Mutating a nanobody against a muconolactone isomerase domain protein

The target, a muconolactone isomerase domain-containing protein from Actinomycetota: MNSYMVVATFKDGVTQEEIRELIPAEQAQAKVLEEKGLLGVIKVAMPRRTVFIEAFAQDETDLASTIASLPLAKLWDLEFFATTPPAGTLPQ

The starting nanobody: QVQLQESGGGLVQAGGSLRLSCAASGSITSLDQMGWYRQAPGKQREFVAISYLTIRLRAGSVKGRFTISRDNAKNTVYLQMNSLEPEDTAVYYCNVRKGGVDYWGQGTQVTVSA

A model of the two together, with the target as the first chain:
């Protein structure tokens, strides 16, 4: 399993009503993925209209499938970074 | 079985643009993932971008410069590469994942001169 940070930014023109309508389904699916060990920490950064999603997958293609299963995914522009745990005492 | 044909690579000066194309044939549908990877000399192959359903996912290192698009009627994926830098020099590979199996094109060379 590889670790990723997904940066999900809502597309221009997406309304709060569109987001709100999908929240119950989003939370249900996120819980399913968390229980499978595929999602970790999720943080929302409003007003930047951005969601940060810790995710785990065998590779980026499986990562894309996992993220696509989230109801809000159709509303996002997506980038990601492969991640590792921080180094011990001194980051370089 | 899936066959992939890349095109559009070449030599370009830094700051320039290229558009890569990859046409897929064989048993492929709009539900299959299509994307781009690249490999520079002496480095491991790295992910660039993928198109799946409405999802366009790209590596953070190419944010703002590369855009993936897809024509499902032609089973073709495109990579628009703008503001090219010498570190973008690599062989670019088209990828399709179907049924958990990866299919790869032969690669197209992109060379960005300073």
């Amino acid at each position: 399993m590889n670790s990723y940070m997904v940066v999900a930014t809502f597309k221009d023109g997406v309304t709060q009503e569109e987001i709100r309508e999908l929240i119950p389904a989003e939370q249900a699916q996120a819980k399913v993925l968390e229980e499978k060990g595929l999602l970790g920490v999720i943080k929302v950064a409003m007003p930047r209209r951005t969601v940060f999603i810790e995710a785990f997958a065998q590779d980026e293609t499986d990562l894309a499938s996992t993220i696509a299963s989230l109801p809000l995914a159709k509303l996002w522009d997506l980038e990601f970074f492969a991640t590792t745990p921080p180094a011990g005492t001194l980051p370089q | 079985q899936v066959q992939l044909q890349e095109s559009g690579g070449g030599l370009v000066q830094a700051g320039g643009s290229l558009r890569l194309s990859c046409a897929a044939s064989g048993s492929i549908t709009s539900l299959d993932q299509m994307g781009w990877y690249r490999q520079a000399p002496g480095k491991q192959r790295e992910f660039v971008a993928i198109s799946y359903l409405t999802i366009r996912l790209r590596a953070g290192s190419v944010k703002g410069r590369f855009t993936i698009s897809r024509d499902n009627a032609k089973n073709t994926v495109y990579l628009q590469m703008n503001s090219l830098e010498p570190e973008d020099t690599a062989v670019y590979y088209c990828n399709v994942r179907k049924g958990g199996v990866d299919y790869w094109g032969q690669g197209t060379q992109v060379t960005v001169s300073a």

The site comprised the target's Asp59, the helical residues between Glu60 and Lys74, and the strand from Leu78 to Phe81. The nanobody's CDR2 lay across helix and strand, while its Arg58 and framework Gly60 paired with the strand backbone. Its Arg58 and Lys63 formed salt bridges with target Glu79, and its CDR3 Arg97 with target Asp59 and Asp62.

Structures and outcomes here are computational, with a prediction model giving each verdict in place of an assay. Numbering is sequential along each chain, not by an antibody scheme. Every mutation was in the nanobody, and each design was built on and compared with the template, the best design up to that point.

1. Mutating arginine 58 to glutamate in CDR2 was predicted to diminish binding. The arginine had made backbone hydrogen bonds with target Leu78 and Phe80 and a salt bridge with Glu79. The variant could not be placed reliably, plausibly because one carboxylate now faced another.

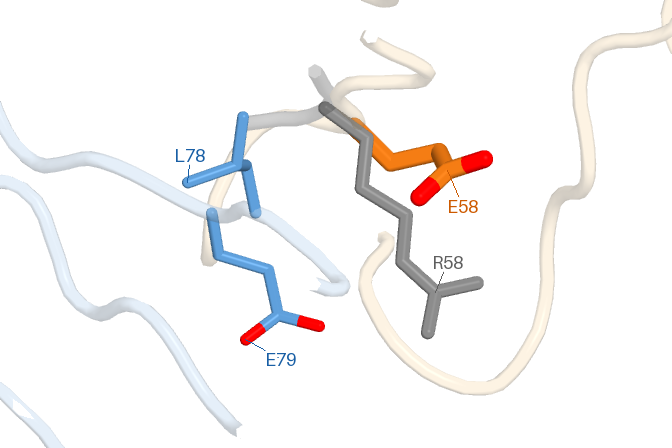
Arginine 58 to glutamate, laid onto the template's pose near target Leu78 and Glu79, with the old side chain gray, the new one orange and the target blue. These views use one predicted model apiece and draw its polar contacts as dashes; the text counts only contacts that most of the models share.

2. Serine 30 to glycine in CDR1, with arginine 56 to asparagine in CDR2, ranked better and became the template. Position 30 stayed off the interface, and position 56 only grazed target Leu78 with either side chain. The nanobody's Tyr52 gained contact with target Ala64, but neither mutation could be credited alone.

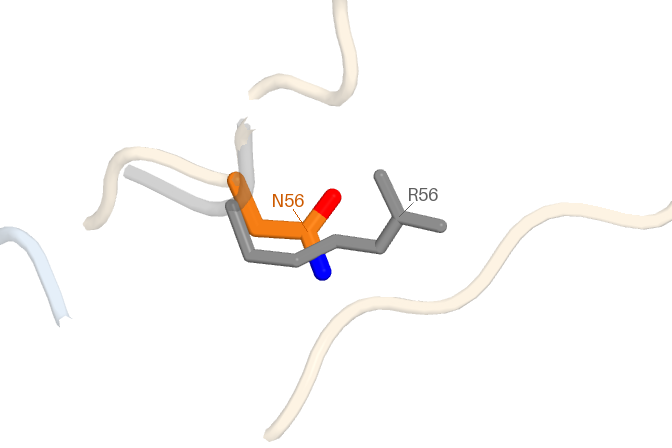
Arginine 56 to asparagine, with no target residue near enough to draw.

3. With isoleucine 55 changed to valine in CDR2, predicted affinity decreased. Isoleucine had rested against target Ile67, Ala68, Ala73 and Leu78; valine, one carbon shorter, no longer reached Ile67. The nanobody's Arg58 also lost its salt bridge. This hydrophobic patch seemed to need the longer side chain.

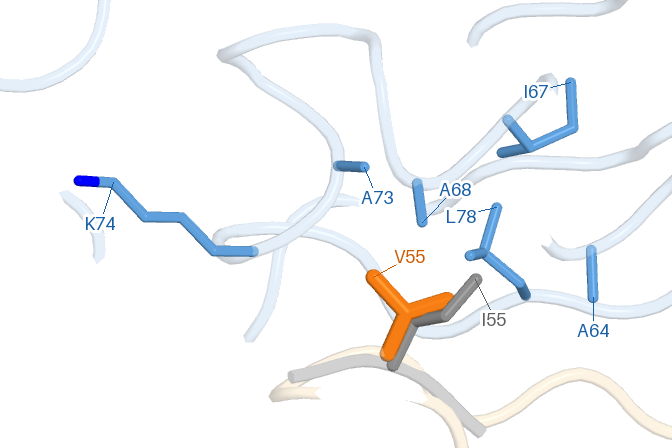
Isoleucine 55 to valine among target Ile67, Ala68, Ala73 and Leu78.

4. Leucine 57 to aspartate in CDR2 was predicted to be strongly deleterious. Leucine had sat between helix and strand, touching target Leu63, Ala64, Leu78, Glu79 and Phe80. No dependable binding mode remained, probably because burying a charge in this largely nonpolar pocket was costly.

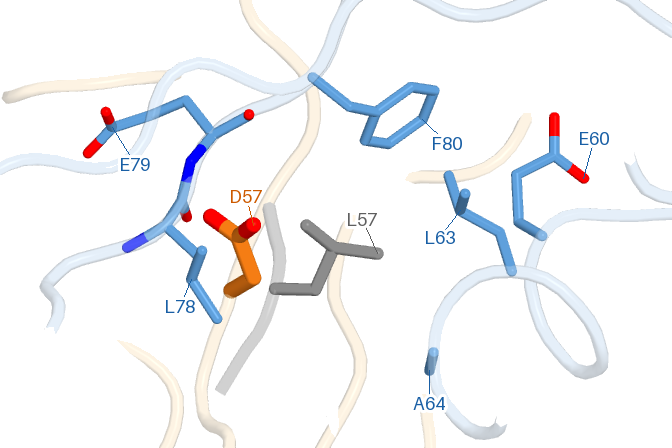
Leucine 57 to aspartate, laid onto the template's pose near target Leu63, Ala64, Leu78 and Phe80.

5. Alanine 59 to valine in CDR2 was predicted to boost binding and was carried forward. Both residues touched target Phe80, and valine may have covered the ring more fully. Elsewhere, the nanobody's Thr54 reached target Lys74, its Tyr37 hydrogen-bonded to Thr61, and its Asp102 no longer lay close to the target's like-charged Asp59.

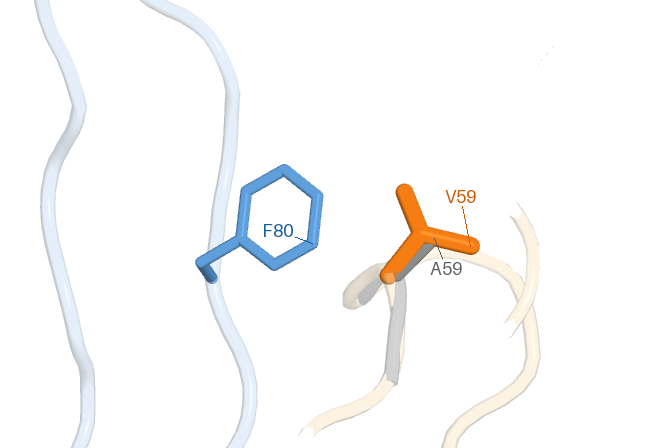
Alanine 59 to valine beside target Phe80.

6. Threonine 54 to serine with arginine 58 to asparagine, both in CDR2, ranked far worse. Serine only brushed target Lys74, where threonine had made proper contact. Asparagine kept both backbone hydrogen bonds but lost the packing and salt bridge with target Glu79. Either loss could have contributed.

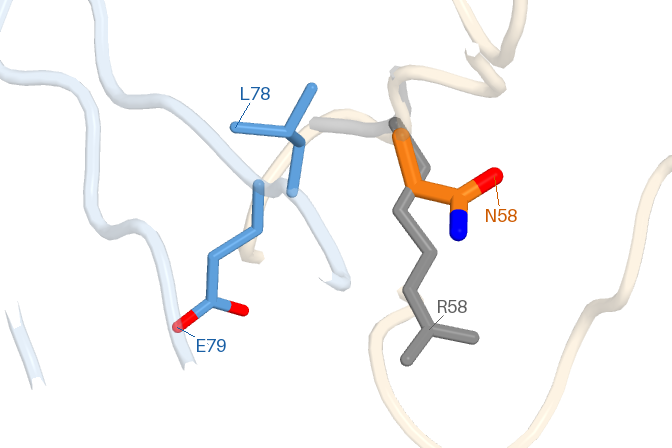
Arginine 58 to asparagine near target Leu78 and Glu79.

7. Isoleucine 50 to glutamate in CDR2, with arginine 97 to leucine in CDR3, made the nanobody much less likely to bind, by the model. Isoleucine had covered target Thr61 and Ala64, and arginine had bridged Asp59 and Asp62. The predicted complex became uncertain. Both mutations shifted charge unfavorably beside an acidic helix, though their effects were not separated.

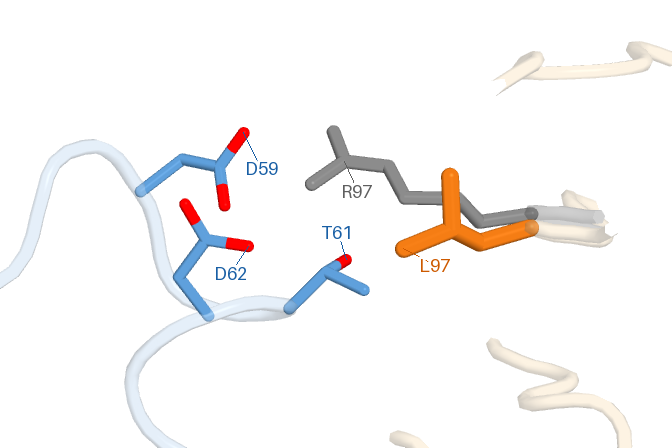
Arginine 97 to leucine, laid onto the template's pose near target Asp59, Thr61 and Asp62.

8. Predicted affinity decreased sharply with leucine 57 to serine. Serine hydrogen-bonded to the backbone of target Leu78 and still touched Phe80, but lost Leu63, Ala64 and Glu79. The nanobody's Ile55 also let go of target Ile67. A hydrogen bond apparently could not replace leucine's nonpolar bulk.

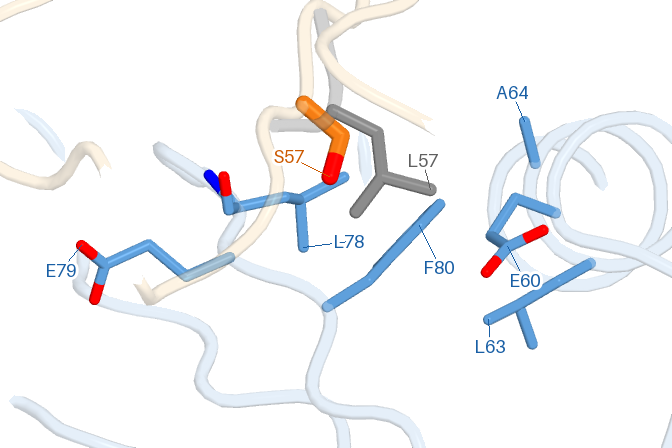
Leucine 57 to serine among target Leu63, Ala64, Leu78 and Phe80.

9. Arginine 58 to serine was predicted to diminish binding greatly. Serine held no lasting contact, so the backbone bonds to target Leu78 and Phe80 disappeared along with the Glu79 salt bridge. Arginine's side chain may have helped hold the two backbones together.

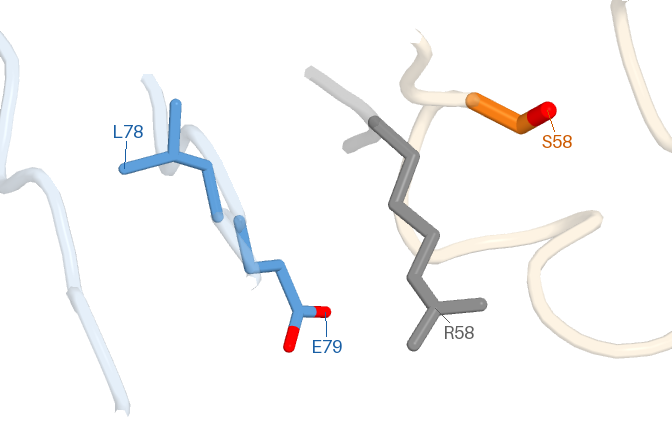
Arginine 58 to serine near target Leu78 and Glu79.

10. Glutamine 33 to leucine in CDR1, combined with tyrosine 52 to phenylalanine in CDR2, ranked much worse. Leucine still touched target Thr61 but could not make glutamine's hydrogen bonds to the Thr61 backbone and Ser65. Phenylalanine kept the ring contacts with target Ser65 and Ala68. The pair removed both polar groups facing Ser65, a possible cause of the decline.

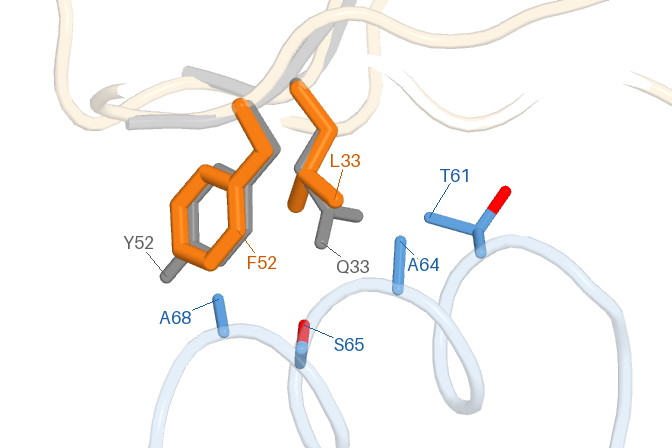
Glutamine 33 to leucine and tyrosine 52 to phenylalanine against target Thr61, Ala64, Ser65 and Ala68.

11. Leucine 53 to glutamate with leucine 57 to asparagine, both in CDR2, was predicted to be highly deleterious. The model found no trustworthy arrangement of the complex. Leu53 had merely skimmed target Ala68, whereas Leu57 had filled the pocket. Given designs 4 and 8, polarity at 57 was the likelier cause, although it was not isolated here.

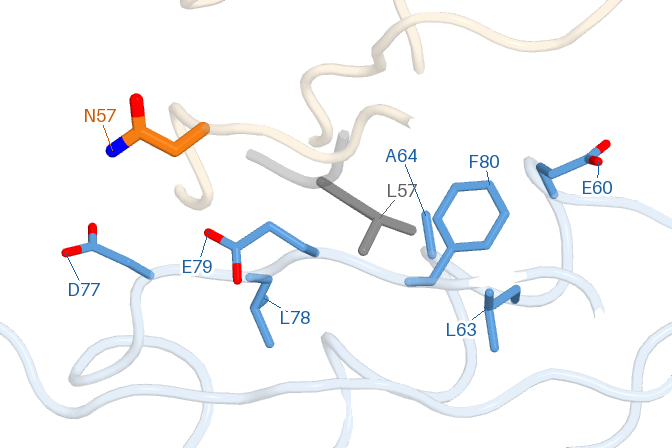
Leucine 57 to asparagine, laid onto the template's pose near target Leu63, Ala64, Leu78 and Phe80.

12. Arginine 58 to leucine ranked worse. Leucine kept the backbone bond to target Phe80 but lost the one to Leu78 and all contact with Glu79. Every replacement at 58 had removed the positive charge, suggesting that nonpolar bulk could not stand in for it.

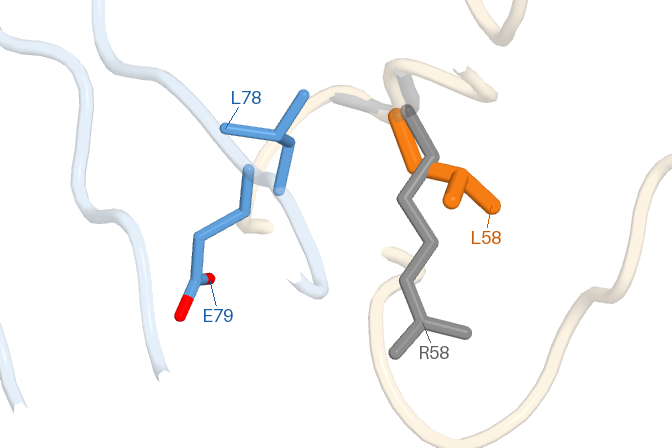
Arginine 58 to leucine near target Leu78 and Glu79.

13. Asparagine 56 to glutamate was predicted to be neutral, and the template kept asparagine. Glutamate grazed target Leu78, as asparagine had, and also Lys11, without forming a salt bridge. The nanobody's Gln33 lost its hydrogen bonds and its Thr54 left target Lys74, at no evident net cost.

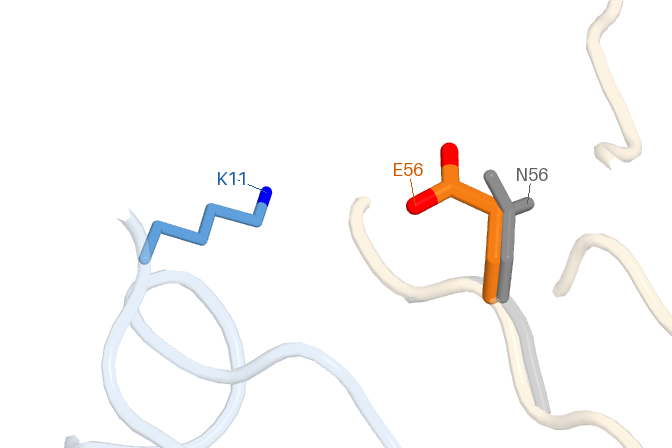
Asparagine 56 to glutamate near target Lys11.

14. Predicted affinity increased with isoleucine 28 to threonine in CDR1, giving a new template. Neither residue engaged the target, so the effect was presumably indirect. The nanobody's Tyr52 gained contact with target Ala64 and a hydrogen bond to Ser65, while its Gln33 and Tyr37 gave up their hydrogen bonds to the helix.

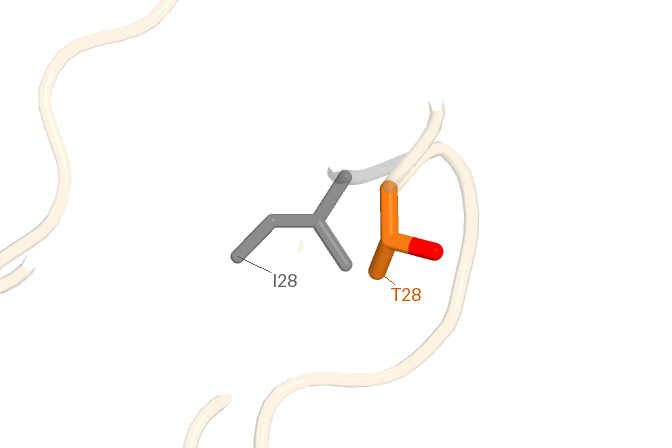
Isoleucine 28 to threonine, with no target residue near enough to draw.

15. Asparagine 56 to glycine ranked far worse. Both residues were only marginally in contact with target Leu78, so the contacts offered no explanation. Since arginine, asparagine and glutamate had all been tolerated, glycine may have loosened the backbone between the nanobody's Ile55 and Leu57.

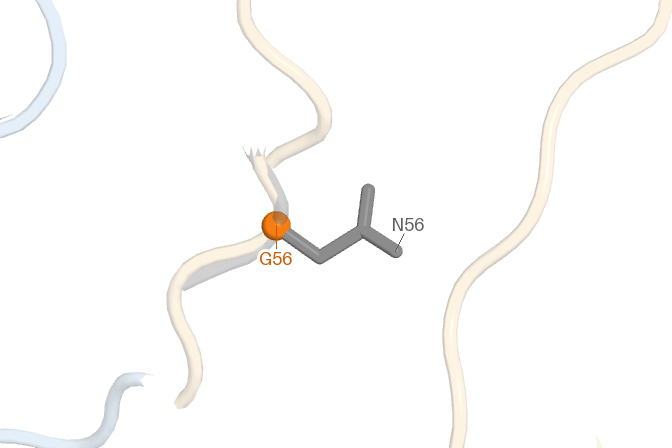
Asparagine 56 to glycine, with no target residue near enough to draw.

16. After mutation of aspartate 102 to asparagine in CDR3, the nanobody was far less likely to bind, by the model. Neither side chain made a stable contact with the target, and the interface did not account for the drop.

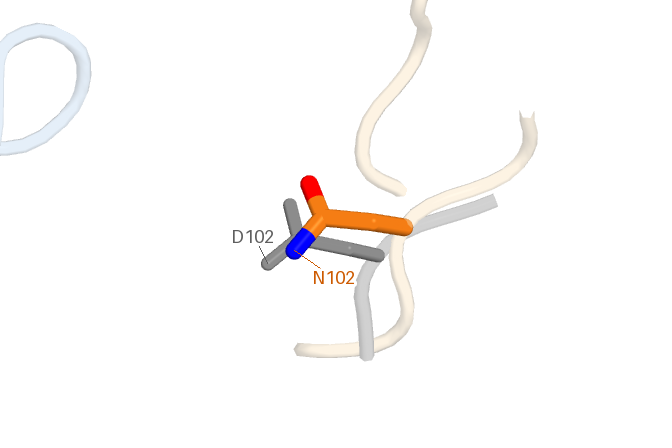
Aspartate 102 to asparagine, with no target residue near enough to draw.

17. Leucine 53 to glycine was predicted to be beneficial and joined the template. Position 53 was by now clear of the target with either residue. Glycine may have eased the CDR2 turn, but no contact change showed why it helped.

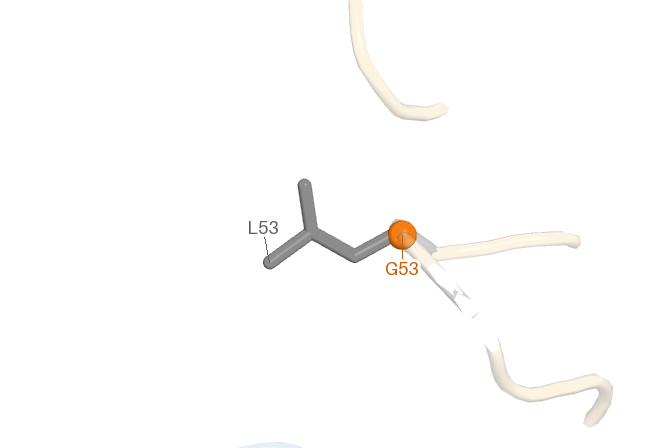
Leucine 53 to glycine, with no target residue near enough to draw.

18. Leucine 57 to phenylalanine with valine 59 to leucine was predicted to diminish binding. The ring reached target Ile67 and Ala68 but lost Leu63 and Glu79, while the new leucine at 59 scarcely met Phe80. The nanobody's Ile55 lost target Ile67, and its Tyr52 lost the Ser65 hydrogen bond. One or both larger residues may have disturbed the fit.

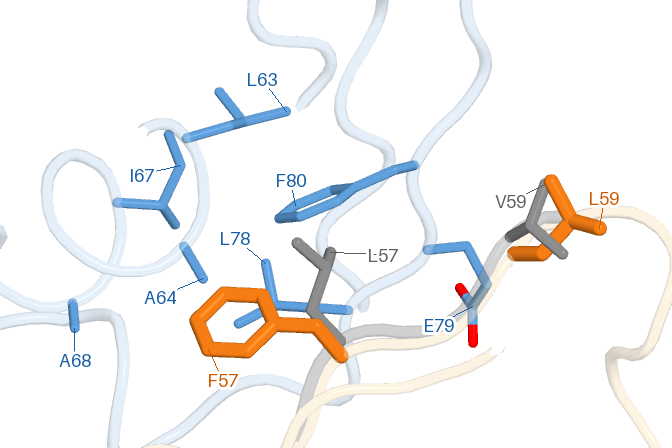
Leucine 57 to phenylalanine and valine 59 to leucine near target Leu63, Ile67, Ala68, Leu78 and Phe80.

19. Valine 59 to phenylalanine ranked far worse. The ring still touched target Phe80, so lost contact was not the explanation. Taken with the alanine and leucine variants, this suggested room for a compact branched side chain and little more.

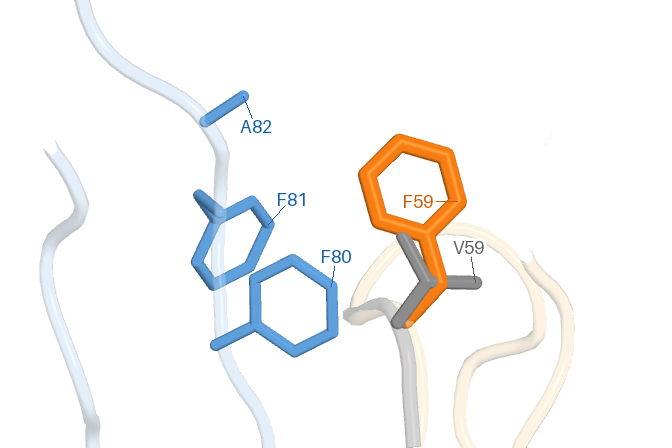
Valine 59 to phenylalanine near target Phe80, Phe81 and Ala82.

Design 17 was the best overall, ranking far better than the start with a confidently predicted interface. It carried isoleucine 28 to threonine, serine 30 to glycine, leucine 53 to glycine, arginine 56 to asparagine and alanine 59 to valine.

Its sequence: QVQLQESGGGLVQAGGSLRLSCAASGSTTGLDQMGWYRQAPGKQREFVAISYGTINLRVGSVKGRFTISRDNAKNTVYLQMNSLEPEDTAVYYCNVRKGGVDYWGQGTQVTVSA

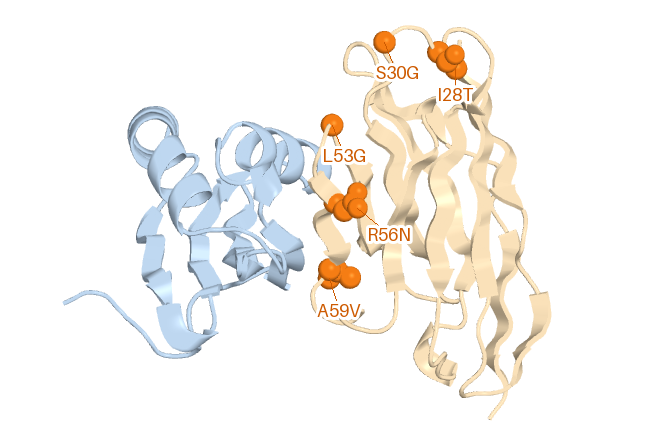
The final complex, with the target pale blue, the nanobody pale orange and side chains that differ from the start as orange spheres.

The predictions favored a binder that filled the nonpolar surface between the target's helix and strand, paired with the strand backbone and offered positive charge to the flanking acids. In the nanobody, this meant leucine at 57 in the pocket of target Leu63, Ala64, Leu78 and Phe80, isoleucine at 55 to reach target Ile67, and valine at 59 against target Phe80. Arginine was preferred at 58, where it bonded to the strand alongside Gly60 and shared target Glu79 with Lys63.

The nanobody's Phe47, Ile50 and Tyr52 covered the helix, and its Arg97 met target Asp59 and Asp62, although none of these was tested alone. The predictions argued against polar residues at 57, a shorter side chain at 55, loss of the charge at 58, a large ring at 59, glycine at 56 and asparagine at 102. Of the mutations retained, only valine 59 lay firmly against the target, so the loop positions around the interface also appeared worth varying.